# Side-chain changes in a minibinder against a DUF1844 domain-containing protein

The target was a bacterial DUF1844 domain-containing protein.

Target sequence: MQSYALSAAECTLLHQAAGMAGDRLSRHENDAGVRVMETLIAQLETQPAKVRLSELQREVLGKMLMNISYDLLQADEDGQSALAETLAERLFEDEQGETE

Starting binder sequence: MKKREIELLKKMLKLFEREAKKKNNPELMEALEYARAYLNALEKAVDDGDDDPFDDEEIEELIDILFEIMFEID

Predicted complex (target, then binder):
């Protein structure tokens, strides 16, 4: 488990990523994964300053954030695209947790 | 297709390849090699001045395949 400090914008992006991840996990018939994402979605709706993510959650959410970044870039939302990209990179780095 | 979109897709592929190496899954590595070759061909076509060498549906399908492959490990 790693702890991550989130801005409001990052929380919104991660909430979107968790929803996308839940949808894909449902299509793969991974009910446990769906429940994990539903719990995370509920946590993110409180707009927490920090969130704790497992290595598996980081991998799945990082992939969704990269997809979100691509969609945002196609929509000419360059600032939000860069934010999603940066957040995804934070989640893919095994040595990075919020310890600042 | 914008050059920045290609750069983002290249970054996605690099990160996914790194994660696939950690899992040591040869089927996943083979699928990612196919995606790499496709992306390289797309980049070359855009660099050669081809305005829209593949339609958006083909690119979105590639992205969906990449994400579906990664979820099959789970």
């Amino acid at each position: 488990m790693q702890s991550y400090a989130l801005s409001a914008a990052e929380c919104t992006l991660l909430h979107q990523a968790a929803g996308m991840a839940g949808d894909r996990l449902s299509r793969h018939e991974n009910d446990a994964g769906v429940r994990v994402m539903e719990t995370l979605i509920a946590q993110l709706e409180t707009q927490p300053a920090k969130v704790r993510l497992s290595e598996l959650q980081r991998e799945v959410l990082g992939k969704m954030l990269m997809n979100i970044s691509y969609d945002l870039l196609q929509a000419d939302e360059d600032g939000q695209s860069a934010l999603a990209e940066t957040l995804a990179e934070r989640l893919f780095e095994d040595e990075q947790g919020e310890t600042e | 297709m914008k050059k920045r979109e290609i750069e983002l897709l290249k970054k996605m592929l690099k990160l996914f390849e790194r994660e696939a190496k950690k899992k040591n899954n040869p089927e996943l590595m083979e699928a990612l090699e196919y995606a790499r070759a496709y992306l390289n061909a797309l980049e070359k076509a855009v660099d050669d001045g081809d305005d829209d060498p593949f339609d958006d549906e083909e690119i979105e399908e590639l992205i969906d395949i990449l994400f579906e492959i990664m979820f099959e490990i789970d």

All structures and effects described here were predicted, and none was measured.

## 1. E60M

E60M left predicted target engagement comparable to that of the baseline, the best design so far, and was not kept. In the binder's third helix, E60 lay near the like-charged target D71, whereas methionine packed against target Y70. Binder E68 also gained a salt bridge to target R27. These apparently helpful contacts did not explain the level result.

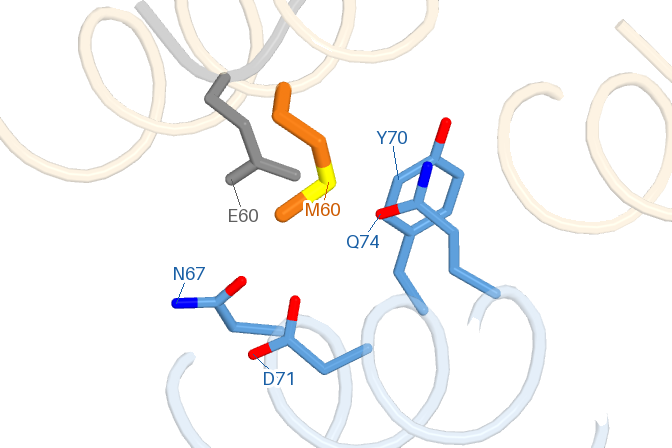
E60M near target N67, Y70, D71 and Q74, with the old side chain in gray, the new one in orange and target residues in blue. Dashes in these pictures mark polar contacts in a single prediction; the text counts only contacts that most of the models share.

## 2. E19T

The E19T variant's predicted affinity rose far above the baseline's, and the change was kept. In the first helix, E19 had sat close to target E59. Threonine removed that pairing of negative charges and hydrogen-bonded to target K63, both plausible sources of the gain. Binder M12, L15 and R18 picked up contacts with target N67, K63 and F92, respectively, while binder L8 lost its contact with target Y70.

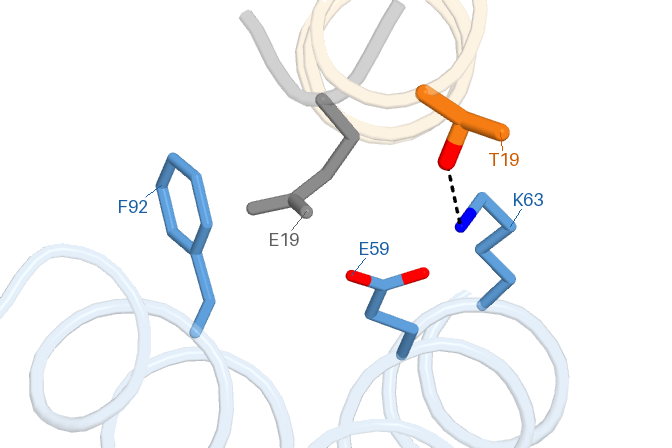
E19T with target E59, K63 and F92.

## 3. F67M

The F67M variant was predicted to be about as good a binder as the baseline and was set aside. Methionine, like phenylalanine, packed from the third helix against target R24, K63, M64 and N67, and binder E68 gained a salt bridge to target R27. A flexible hydrophobic side chain apparently served as well as an aromatic ring.

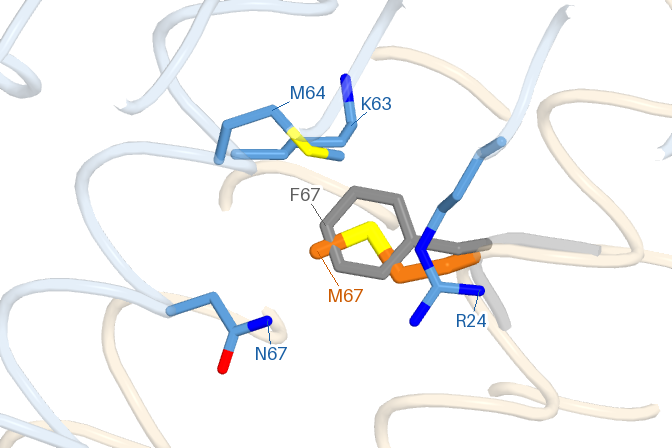
F67M with target R24, K63, M64 and N67.

## 4. K11E and K22Y

The effect of K11E with K22Y on predicted binding was strongly detrimental, and both were discarded. These first-helix lysines had formed salt bridges, K11 with target E85 and E89, and K22 with target E55 and E59. K11 had also packed against target M66. The variant could not be placed reliably on the target. Removing two positive charges and adding a negative one opposite acidic residues was a likely cause, but the changes were not tested separately.

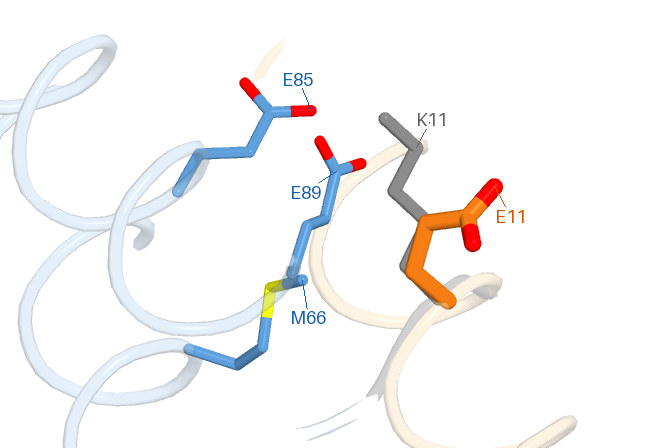
K11E with target M66, E85 and E89, the variant overlaid on the earlier design's pose.

## 5. I59L

I59L made the binder hold the target far less tightly in the prediction and was dropped. Both isomers packed from the third helix against target Y70, and binder L8 even regained its contact with that tyrosine. The contacts therefore did not account for the loss, although the different branching of leucine may have mattered.

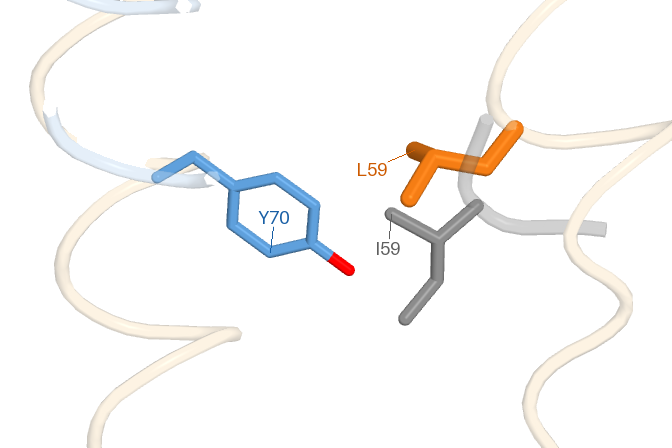
I59L beside target Y70.

## 6. D74L

With D74L, predicted binding improved, and the variant became the baseline. The aspartate at the binder's C-terminus had only grazed target N30 and L56, whereas leucine packed against target V60. Binder F71 also reached target A21, and binder E68 formed a salt bridge with target R27. A nonpolar side chain probably suited this hydrophobic patch better than a carboxylate.

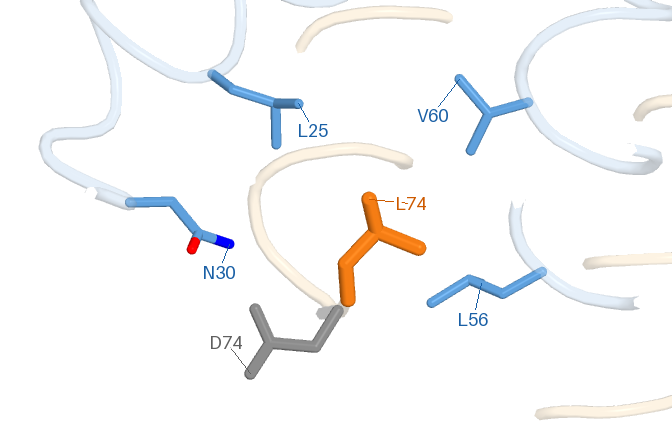
D74L with target L25, N30, L56 and V60.

## 7. L15I

Under L15I, computed target engagement remained comparable to the baseline, so leucine stayed. Either residue packed from the first helix against target K63, M66 and F92. This largely nonpolar site seemed indifferent to where the side chain branched.

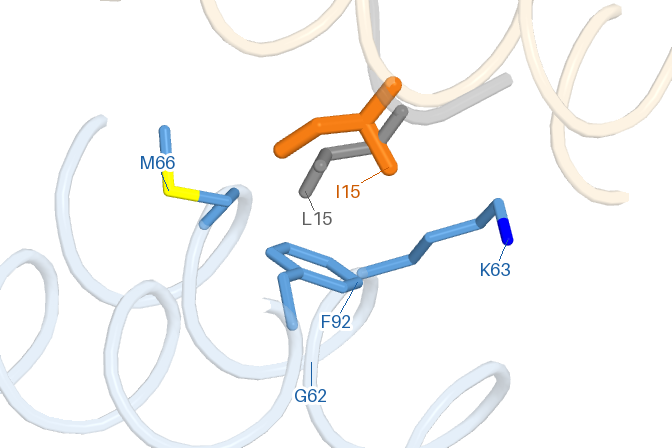
L15I with target G62, K63, M66 and F92.

## 8. M12I and M70Y

For the variant carrying M12I and M70Y, predicted affinity rose above the baseline's, and both changes were carried forward. In the first helix, I12 retained methionine's contact with target M66 but not with N67. In the third, M70 had packed only against target K63, while the new binder Y70 also packed against target E59 and V60 and hydrogen-bonded to E59. A ring tipped with a hydroxyl plausibly suited this mixed surface, but neither change could be credited alone.

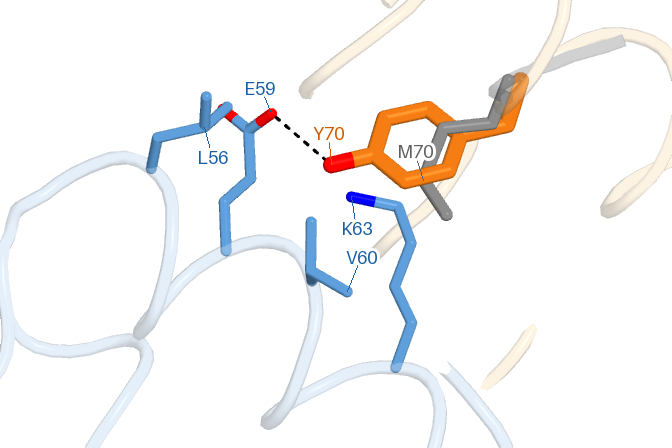
M70Y with target L56, E59, V60 and K63.

## 9. E5L

The E5L variant was modelled as binding about as well as the baseline and was not adopted. Early in the first helix, glutamate already packed against target Y70 and L73, and leucine added target Q74. The carbon portion of glutamate may have supplied most of the useful packing there.

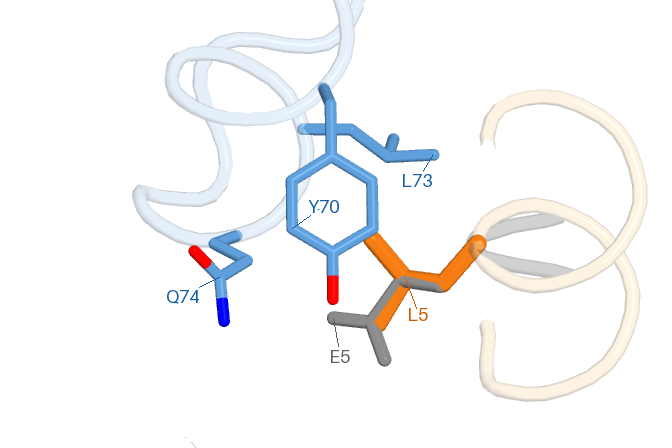
E5L with target Y70, L73 and Q74.

## 10. L74E

The computed effect of L74E on binding was detrimental, so leucine was retained. By this stage, the terminal L74 packed against target L56 and V60. Glutamate gave up that packing and brought a negative charge near target E59, while binder Y70 lost both its hydrogen bond and its packing with E59. Together with step 6, this suggested that the site preferred a hydrophobic residue to an acidic one.

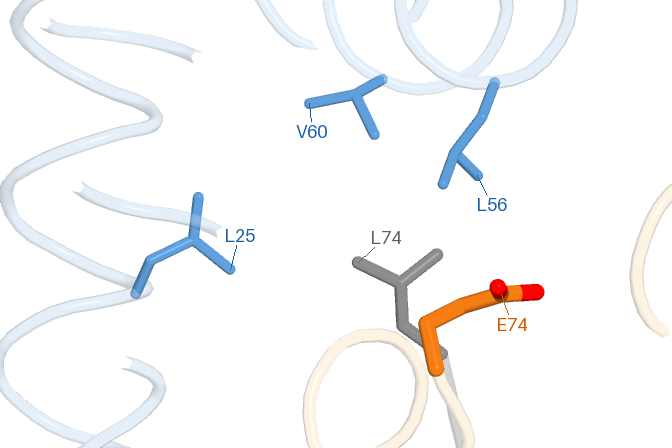
L74E with target L25, L56 and V60.

## 11. L15I and F67M

Combined, L15I and F67M left the binder's predicted hold on the target much as before, and neither was kept. Binder I15 still met target K63, M66 and F92, and binder M67 still met target R24, K63, M64 and N67. Two conservative changes that had been neutral separately were thus also neutral together.

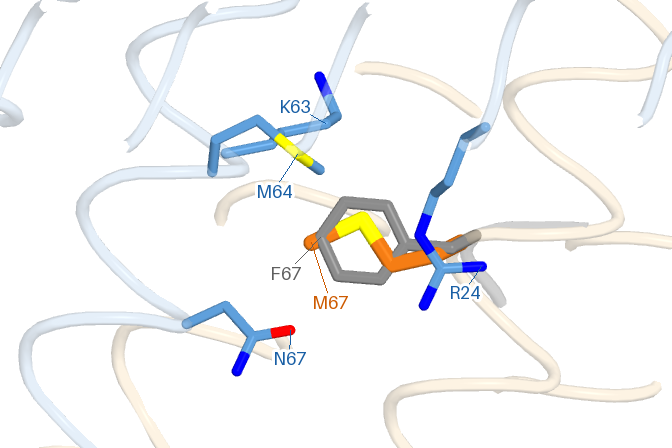
F67M in the double variant, with target R24, K63, M64 and N67.

## 12. F16L

With F16L, predicted binding held steady, and the baseline was unchanged. Leucine preserved this first-helix position's packing against target K63, so a ring seemed unnecessary. Binder E68 gained a hydrogen bond involving the backbone with target H28, while binder Y70 lost its contacts with target E59 and V60. Either these shifts offset each other or they counted for little.

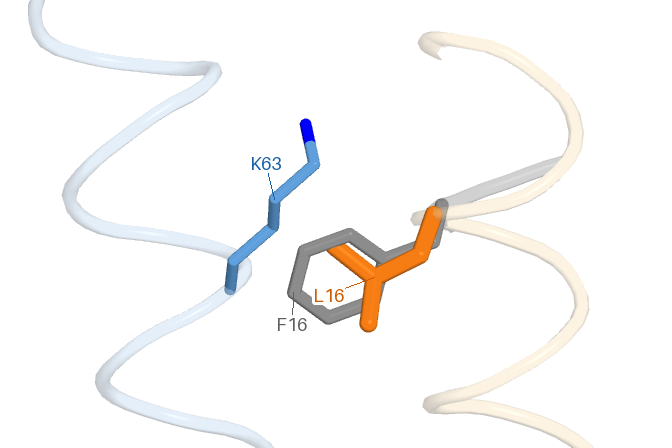
F16L beside target K63.

## 13. I59T

After I59T, modelled target engagement was comparable to the baseline, and isoleucine was retained. Threonine still packed against target Y70 despite being smaller and more polar. It shares isoleucine's branch at the β-carbon, which the leucine of step 5 lacked, so shape may have mattered more than hydrophobicity here.

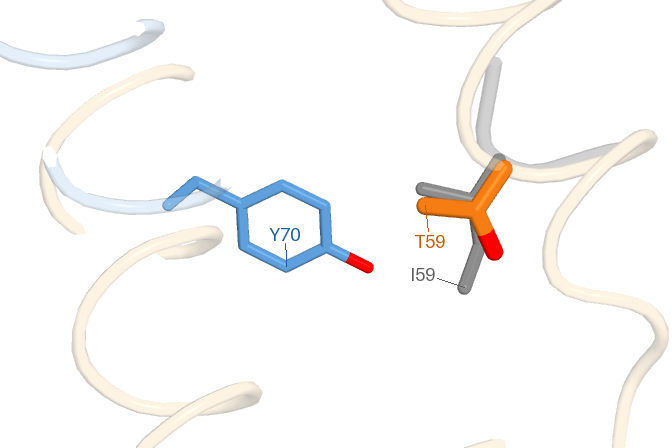
I59T beside target Y70.

## 14. M1V and I63A

With M1V and I63A together, predicted affinity sank below the baseline's, and the pair was discarded. The N-terminal M1 had only brushed target L73, D76 and D78, and third-helix I63 had been in marginal contact with target N67. Neither smaller replacement touched the target consistently. Such faint contacts explained the loss poorly, and neither change was tested alone.

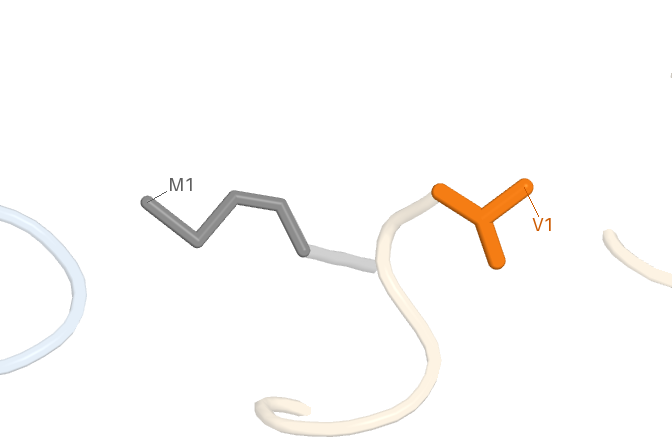
M1V, with the old binder overlaid on the new pose and no target residue close enough to be drawn.

## 15. F67E

The F67E variant was predicted to be a worse binder than the baseline and was not kept. Glutamate formed a salt bridge with target R24 and a hydrogen bond with target N67, but packed against only R24 and M64, no longer K63 or N67. Binder T19 gained a hydrogen bond to target E59, and binder E68 lost packing against target H28. Since methionine had been tolerated, the new polar contacts probably failed to compensate for lost hydrophobic bulk.

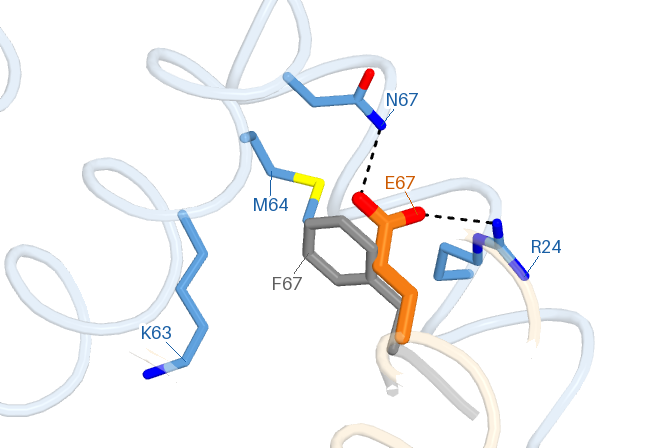
F67E with target R24, K63, M64 and N67.

## 16. L15I and F71E

The effect of L15I with F71E on computed binding was strongly detrimental, and both were dropped. In the third helix, F71 had nestled among target A21, R24, L25, H28, V60 and M64, whereas glutamate made no stable contact. The binder shifted on the target, and I15 kept only target F92. Binder K11, T19 and I59 lost contacts with target M66, K63 and Y70, respectively, although binder R4 gained a salt bridge to target D76. Because L15I had been neutral in steps 7 and 11, replacing the ring with a charge in this largely hydrophobic site was the probable cause.

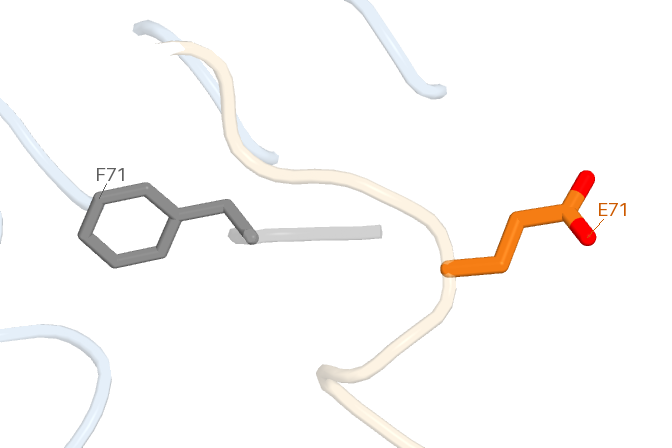
F71E, with the old binder overlaid on the new pose and no target residue near enough to be drawn.

## 17. E68Q

E68Q left the binder holding the target about as tightly in the prediction and was set aside. From the third helix, E68 had formed salt bridges with target R24 and R27, and had both packed against and hydrogen-bonded to target H28. Glutamine only skimmed R24 and H28. The lost interactions evidently contributed little, perhaps because water competes well for such polar groups.

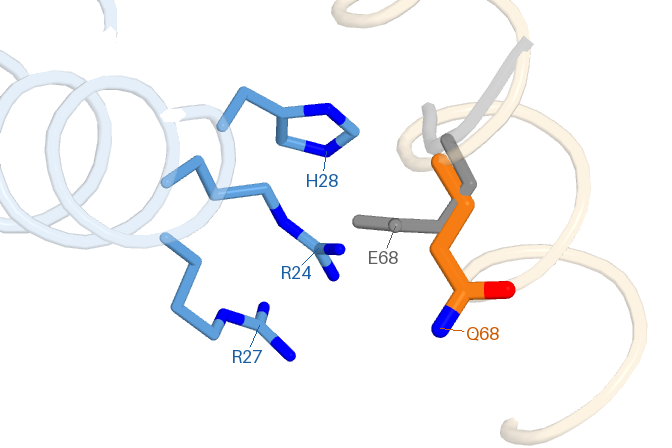
E68Q with target R24, R27 and H28.

## 18. R4K

With R4K, predicted binding held steady, so arginine stayed. At the start of the first helix, lysine preserved the packing against target L73 and added a salt bridge to target E85, while binder K11 lost its packing against E85. The two lysines may simply have shared one acidic partner for no net gain.

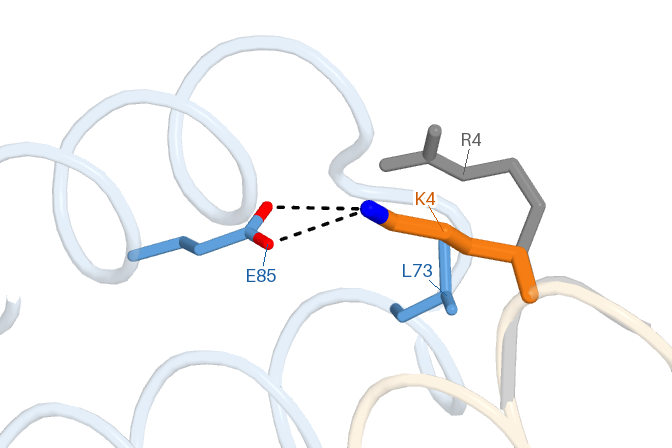
R4K with target L73 and E85.

## The resulting design and the target's preferences

The best design was the baseline reached in step 8, carrying M12I, E19T, M70Y and D74L. It was predicted to bind far better than the starting design, with a confidently modelled interface.

Final binder sequence: MKKREIELLKKILKLFERTAKKKNNPELMEALEYARAYLNALEKAVDDGDDDPFDDEEIEELIDILFEIYFEIL

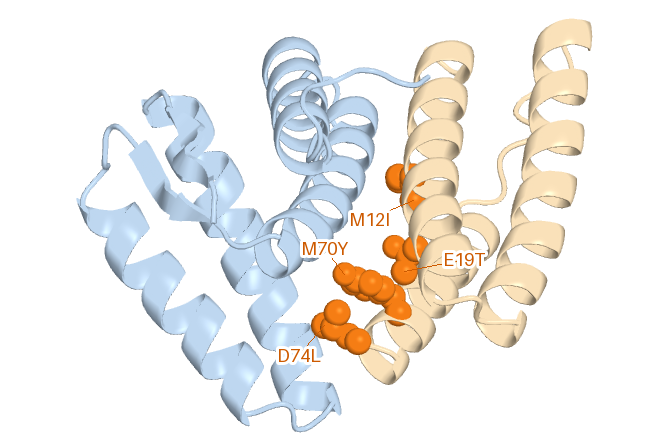
The whole final complex, with the target in pale blue, the binder in pale orange and the side chains that differ from the start as orange spheres.

The predictions favored hydrophobic side chains toward the binder's C-terminus: phenylalanine at 71 against target L25, V60 and M64, phenylalanine or methionine at 67, and leucine at 74. Binder Y70 and I12 were favored as a pair. Position 59, against target Y70, accepted β-branched isoleucine or threonine but not leucine.

Along the first helix, the predictions favored neutral, hydrogen-bonding threonine at 19, with nonpolar residues at 15 and 16 against target K63. They also supported keeping K11 and K22 opposite the target's glutamates, and retaining M1 and I63, though each pair was tested only jointly. Binder positions 4, 5, 60 and 68 tolerated the changes tried.

The main features to avoid, by these predictions, were acidic residues near target E59, as at binder positions 19 and 74, and charges in place of the hydrophobic residues at 67 and 71. Additional salt bridges were not in themselves a reliable sign of tighter predicted binding.